Binder variants against an Acb2/Tad1 hairpin domain-containing protein

The target was an Acb2/Tad1 hairpin domain-containing protein from Caudoviricetes.

Target sequence: MSNTPQTAEQLADFHLFNAKNGRKPTDREAKIIDDIQEQAKTLARTIFLDVPPNRNRSLAITALEDVAMRAVRAIFEPKTDIG

Starting binder: SEELVAFLRSQDASWQDFLAEVIAEVRRRNAPGSPDAIAAIRGIERFARRIPRRFRNMFNGLGDDAGDDDD

Co-folded model of the target and the binder:
């Protein structure tokens, strides 16, 4: 449900939400993201195919997902503090 | 932006195609009905179900459960 901000609290939430709105990656950023995702897929394939399906495998896959997510997230973060 | 949404949907689709191929490889490597194969495939399918939500969360900058949408 969309809202037009009307109060100081709503304006603060709206500002934080706008900071969360994604921008299109540049062509170079998209290449970096694709490279990260392809390398994550390569590692995931080995883990899914060659590591026994136990709790530590599940934790390894989760950690791999987090690595990829944080690296891609860093590409979209501002270079300075979010105002 | 609609272009970012299209980019994220293409990344999700690429992951789903990749995981389907990994599942097919698990089936090729194992006897039909193997309990180990069934367990491995279930783990891959659980991971596949998380991918669309994690791409949304990565784009929005929030944690895993922020802005949870059900289809």
């Amino acid at each position: 449900m969309s809202n037009t901000p009307q109060t100081a609290e709503q304006l603060a939430d709206f500002h934080l939400f706008n900071a969360k709105n994604g921008r299109k990656p540049t062509d170079r950023e998209a290449k970096i993201i694709d490279d990260i995702q392809e390398q994550a897929k390569t590692l995931a394939r080995t883990i899914f195919l060659d590591v026994p399906p136990n709790r530590n495998r599940s934790l390894a896959i989760t950690a791999l997902e987090d690595v990829a997510m944080r690296a891609v997230r860093a590409i979209f973060e501002p270079k300075t503090d979010i105002g | 932006s609609e272009e970012l949404v299209a980019f994220l949907r293409s990344q999700d689709a690429s992951w789903q195609d990749f995981l389907a191929e990994v599942i097919a490889e698990v089936r090729r490597r194992n006897a039909p009905g193997s309990p180990d194969a069934i367990a491995a495939i279930r783990g891959i399918e659980r991971f596949a179900r998380r991918i669309p939500r994690r791409f949304r969360n990565m784009f929005n900058g929030l944690g895993d459960d922020a802005g949870d949408d059900d289809d």

All structures and binding outcomes here were computed, and none was checked by experiment.

1. We began with the starting binder as the template, meaning the best design so far, and two swaps: W to L at position 15 and R to M at position 29. W15 had hydrogen-bonded to target Q37 and rested against A40 and K41, while R29 had touched target L49 and formed a salt bridge with D50. With these swaps in, the binder ended up far weaker in the prediction. No reliable bound structure emerged, and the blame could not be divided.

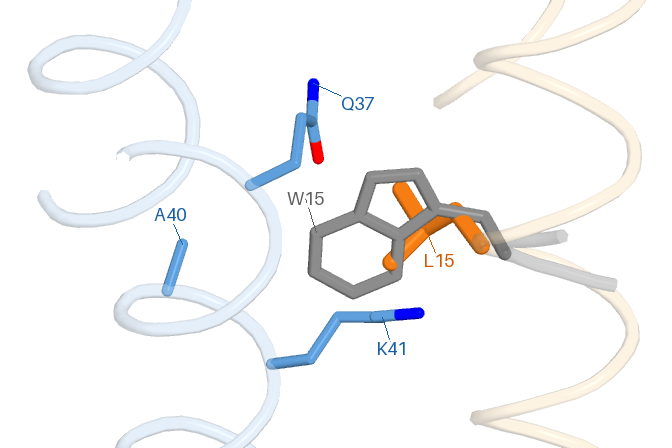
W to L at position 15 near target Q37, A40 and K41, with the old side chain gray, the new one orange and target residues blue. Dashes in these pictures mark polar contacts in a single prediction; only those that persist from model to model count as bonds in the text.

2. Next came W to S at position 15, replacing the same ring, with E to Y at position 21, which had no lasting target contact. The binder bearing both was predicted to stick far worse than the template. Its placement was uncertain, but little serine probably could not fill the space tryptophan left.

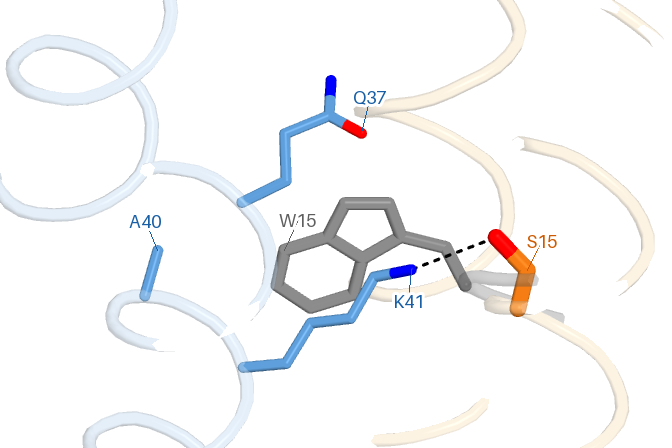
W to S at position 15, beside target Q37, A40 and K41.

3. F to Q at position 59 changed a second-helix residue that made no consistent contact with the target. This binder was a weaker predicted hit than the template. It could not be placed with confidence, and the contacts did not explain the loss.

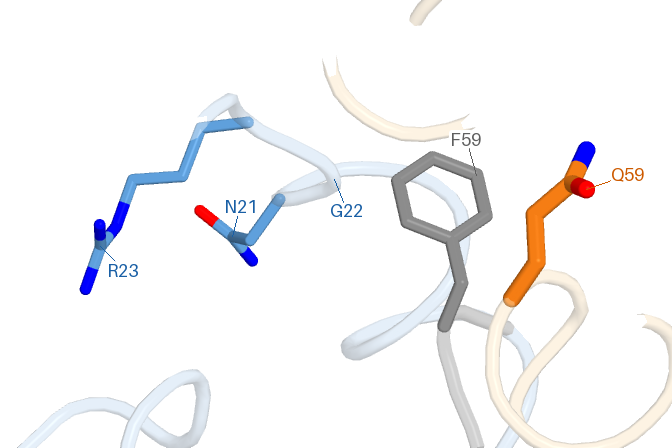
F to Q at position 59, with target N21, G22 and R23.

4. W to Q at position 15 put an amide where the ring had met target Q37, A40 and K41. Here was the call: predicted binding was sharply down. The model gave no dependable pose. Glutamine can also donate a hydrogen bond, so that ability alone was apparently not enough.

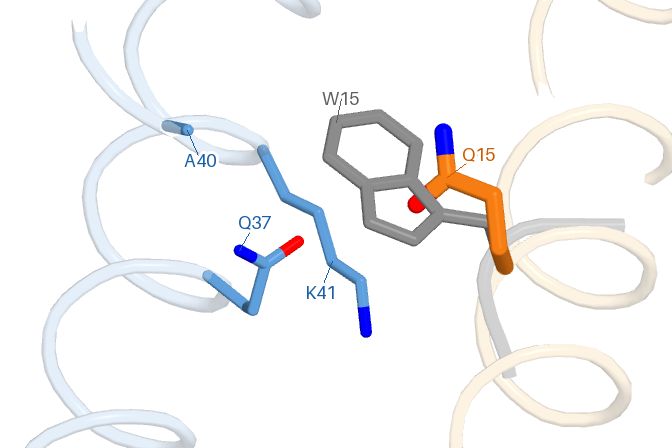
W to Q at position 15, overlaid on the template's pose, with target Q37, A40 and K41.

5. W to S at position 15 then appeared alone, removing the ring from those same target residues. This variant's modelled binding underperformed the template, again without a trustworthy pose. Lost packing was the likely cause. The drop was smaller than in design 2, suggesting that the tyrosine at position 21 had added a cost there.

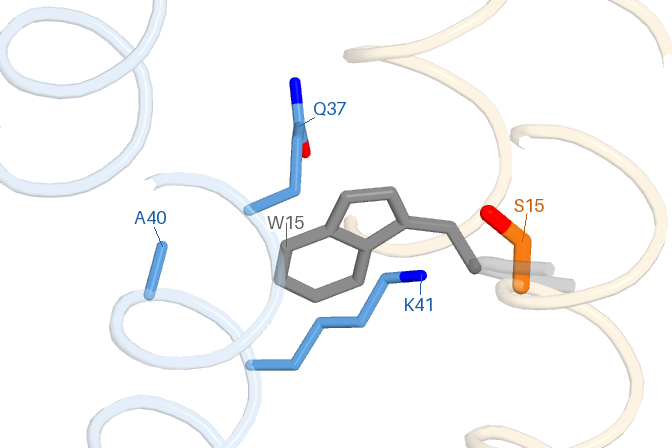
W to S at position 15, near target Q37, A40 and K41.

6. This design paired W to Y at position 15, facing target Q37, A40 and K41, with F to S at position 59, which lacked a steady partner. With both swapped in, the binder ended up much weaker by prediction. Its position on the target was unresolved. Tyrosine may have been a poor stand-in for tryptophan, but the serine could also have been responsible.

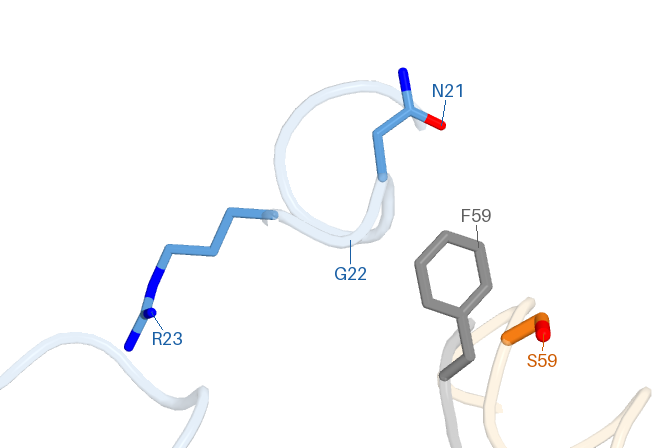
F to S at position 59, overlaid on the template's pose, with target N21, G22 and R23.

7. S to Y at position 14 replaced a serine that had hydrogen-bonded to target K41. The binder bearing tyrosine was expected to stick far worse than the template. No convincing complex emerged. Both residues carry a hydroxyl, but tyrosine holds it much farther out, on a ring that may not have fitted.

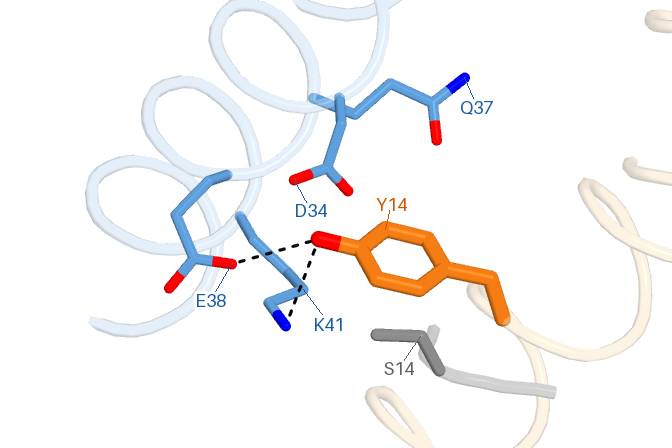
S to Y at position 14, with target D34, Q37, E38 and K41.

8. F to V at position 7 changed a residue that had lain against target P25 and I33. The binder with valine was a weaker computed hit than the template. New contacts could not be assigned. Valine is hydrophobic too, but it probably lacked the reach, and it suits helices less well.

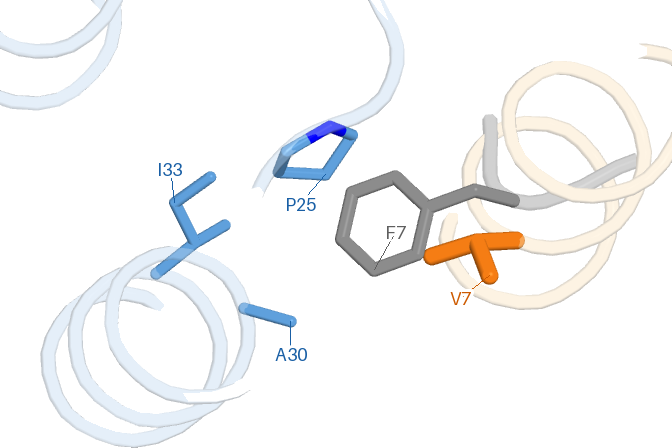
F to V at position 7, overlaid on the template's pose, with target P25, A30 and I33.

9. Q to V at position 11 came with E to L at position 25. Q11 had grazed target D34 and Q37, and E25 had leaned on target L49. The call for this pair: predicted binding was down. With two swaps and no secure pose, the cause stayed open, though adding hydrophobic side chains had evidently not sufficed.

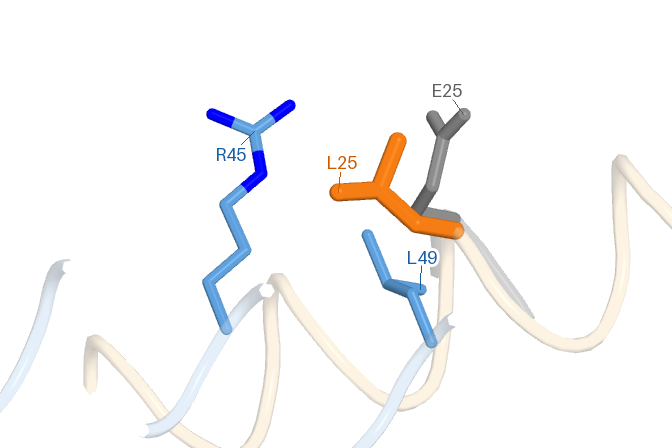
E to L at position 25, with target R45 and L49.

10. A to T at position 40 changed a second-helix alanine that had only brushed target P53 and R57. This variant's predicted binding far outperformed the template, and it became the new template. T40 packed against target F48 and R57 and hydrogen-bonded to R57. The binder also shifted, bringing its D36 against target P53. Threonine offers both a methyl group and a hydroxyl, which probably suited this partly aromatic, partly charged patch.

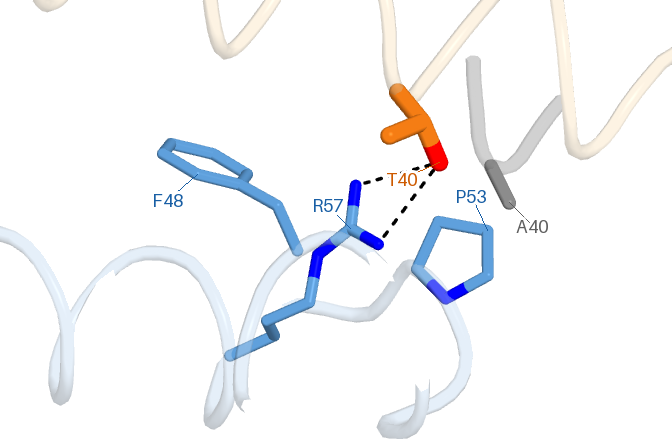
A to T at position 40, with target F48, P53 and R57.

11. On that template came Q to K at position 11 and F to I at position 59. Q11 had skimmed target D34 and Q37, while F59 now lay against target F76. With these swaps in, the binder ended up stronger in the prediction, and both were carried forward. K11 formed a salt bridge with target D34, and I59 packed against target K20, their backbones sharing a hydrogen bond. As the pose shifted, binder I51 reached target M69, and binder R54 formed salt bridges with target E65 and D66. Charge pairing and packing plausibly both helped, but neither swap was tested alone.

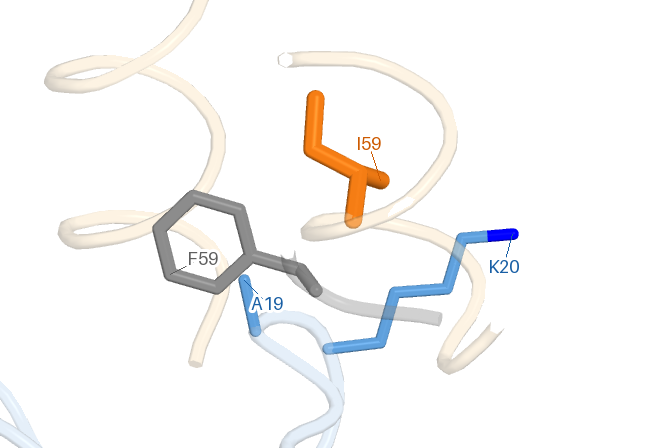
F to I at position 59, with the old binder overlaid on the new pose, near target A19 and K20.

12. S to A at position 10 altered a first-helix residue with no regular target partner. The binder bearing alanine was predicted to stick about as well as the template, which was kept. The alanine found no partner either, so this position probably mattered little to the interface.

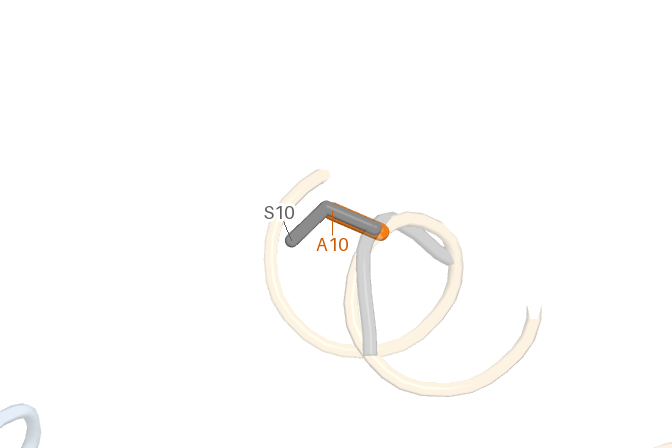
S to A at position 10, with no target residue near enough to draw.

13. S to G at position 1 came with L to S at position 8. S1 had made backbone-to-backbone hydrogen bonds with target A19, K20 and G22, and L8 had lightly touched target A19 and V72. This binder was a far weaker predicted hit than the template. Neither new residue held a contact, and the pose moved. Binder L4 traded target P25 and F76 for K24, and binder V5 left target K20, although binder W15 and F47 gained packing on target Q37 and A44, respectively. Glycine's flexibility, the loss of leucine's bulk, or both may have loosened the binder's N-terminal end.

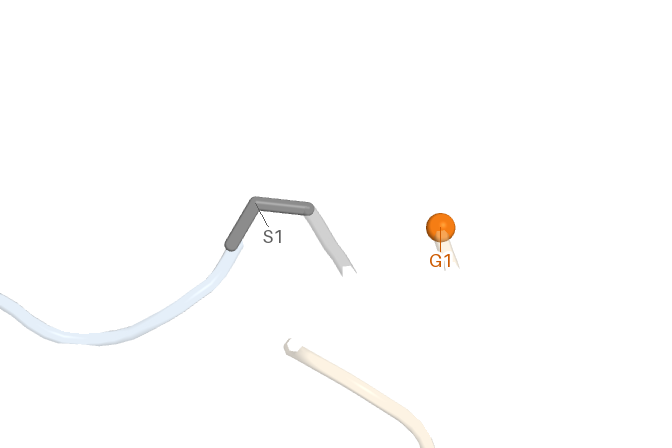
S to G at position 1, with the old binder overlaid on the new pose and no target residue near enough to draw.

14. R to K at position 54 changed an arginine that had packed against target E65 and M69, formed salt bridges with E65 and D66, and sat near the like-charged R70. Here the call was that computed binding stayed essentially flat, so the template stood. K54 kept the packing and the bridge to target E65, while binder D64 came near the like charge of target D66. Losing the D66 bridge may have been offset by less repulsion from target R70.

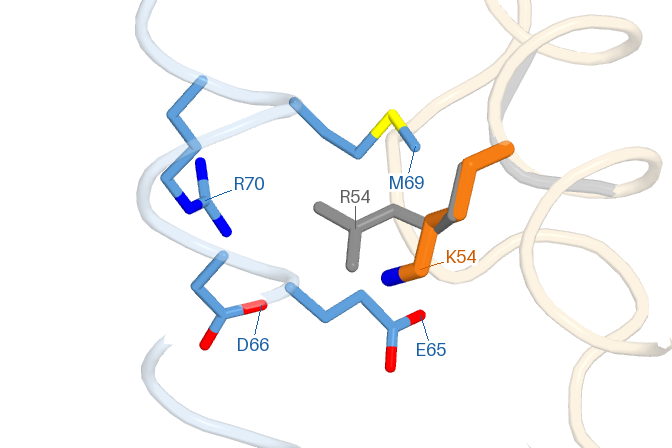
R to K at position 54, with target E65, D66, M69 and R70.

15. I to W at position 59 was paired with L to M at position 62. I59 had held target K20 through packing and a backbone hydrogen bond, and the backbone of L62 had bonded to target R73. This variant's expected binding underperformed the template. W59 lay against target F76 instead, and M62 had no stable contact. Binder L4 also lost target P25, and binder I51 lost target M69. The large ring may have unsettled the fit, though its effect could not be separated from methionine's.

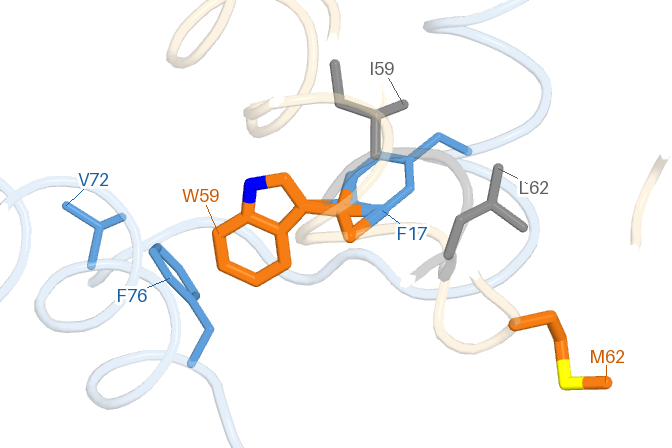
I to W at position 59 and L to M at position 62, with the old binder overlaid on the new pose, near target F17, V72 and F76.

16. R to M at position 46 removed a second-helix charge that had no persistent target contact. With methionine swapped in, predicted binding ended up much like that of the template, which stayed. M46 did not engage the target either, which likely explained the tolerance.

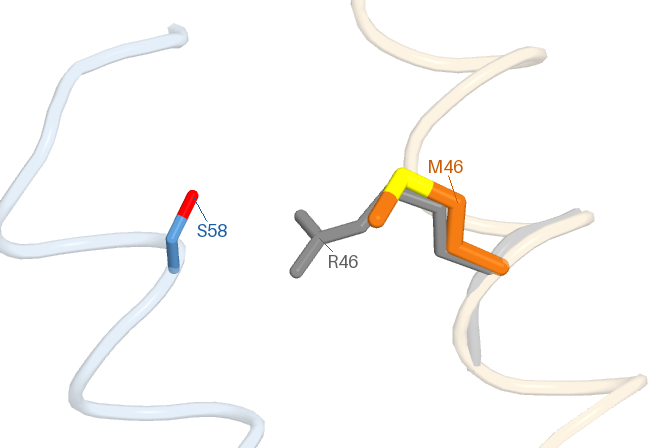
R to M at position 46, with target S58.

17. N to Y at position 60 came with L to N at position 62. N60 had hydrogen-bonded to target K20, and the L62 backbone to target R73. The binder bearing both swaps was predicted to stick worse than the template. Neither new residue kept hold of the target, and a new salt bridge from binder E3 to target K24 apparently did not make up for the lost bonds.

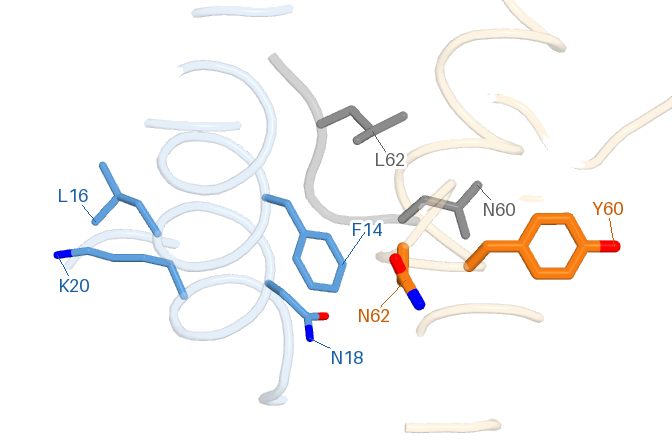
N to Y at position 60 and L to N at position 62, with target F14, L16, N18 and K20.

The best overall was design 11, predicted to bind far better than the start, with a confidently modelled interface. It carried Q to K at position 11, A to T at position 40 and F to I at position 59.

Final binder: SEELVAFLRSKDASWQDFLAEVIAEVRRRNAPGSPDAIATIRGIERFARRIPRRFRNMINGLGDDAGDDDD

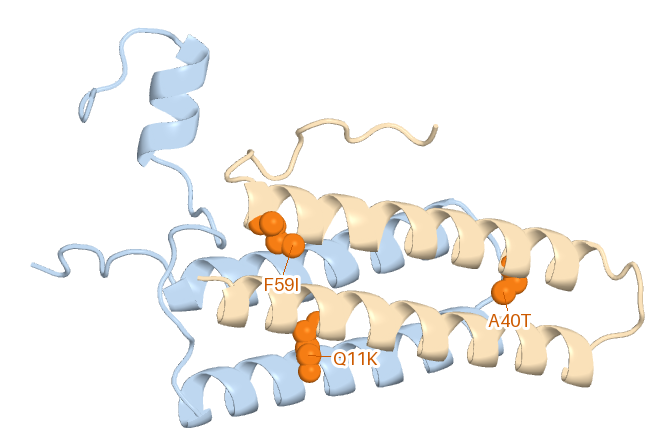
The whole final complex, with the target pale blue, the binder pale orange and side chains that differ from the start as orange spheres.

So what did this target want? On the binder's first helix, the predictions favored tryptophan at 15 against target Q37, A40 and K41, a small hydrogen-bonding residue at 14, and a large hydrophobic ring at 7. On the second, they favored threonine at 40 against target F48 and R57, the clearest single gain, and accepted either arginine or lysine at 54 facing target E65. Lysine at 11, opposite target D34, and isoleucine at 59 were favored as a pair.

The predictions also favored keeping binder S1 and N60 on the target loop around K20, along with binder L8 and L62, although these were changed only in pairs. Binder positions 10 and 46 tolerated the swaps tried. The things to avoid, by these predictions, were shrinking 7 or 15, putting a bulky ring at 14, making 59 polar, and giving up the hydrogen bonds to target K20 and R73.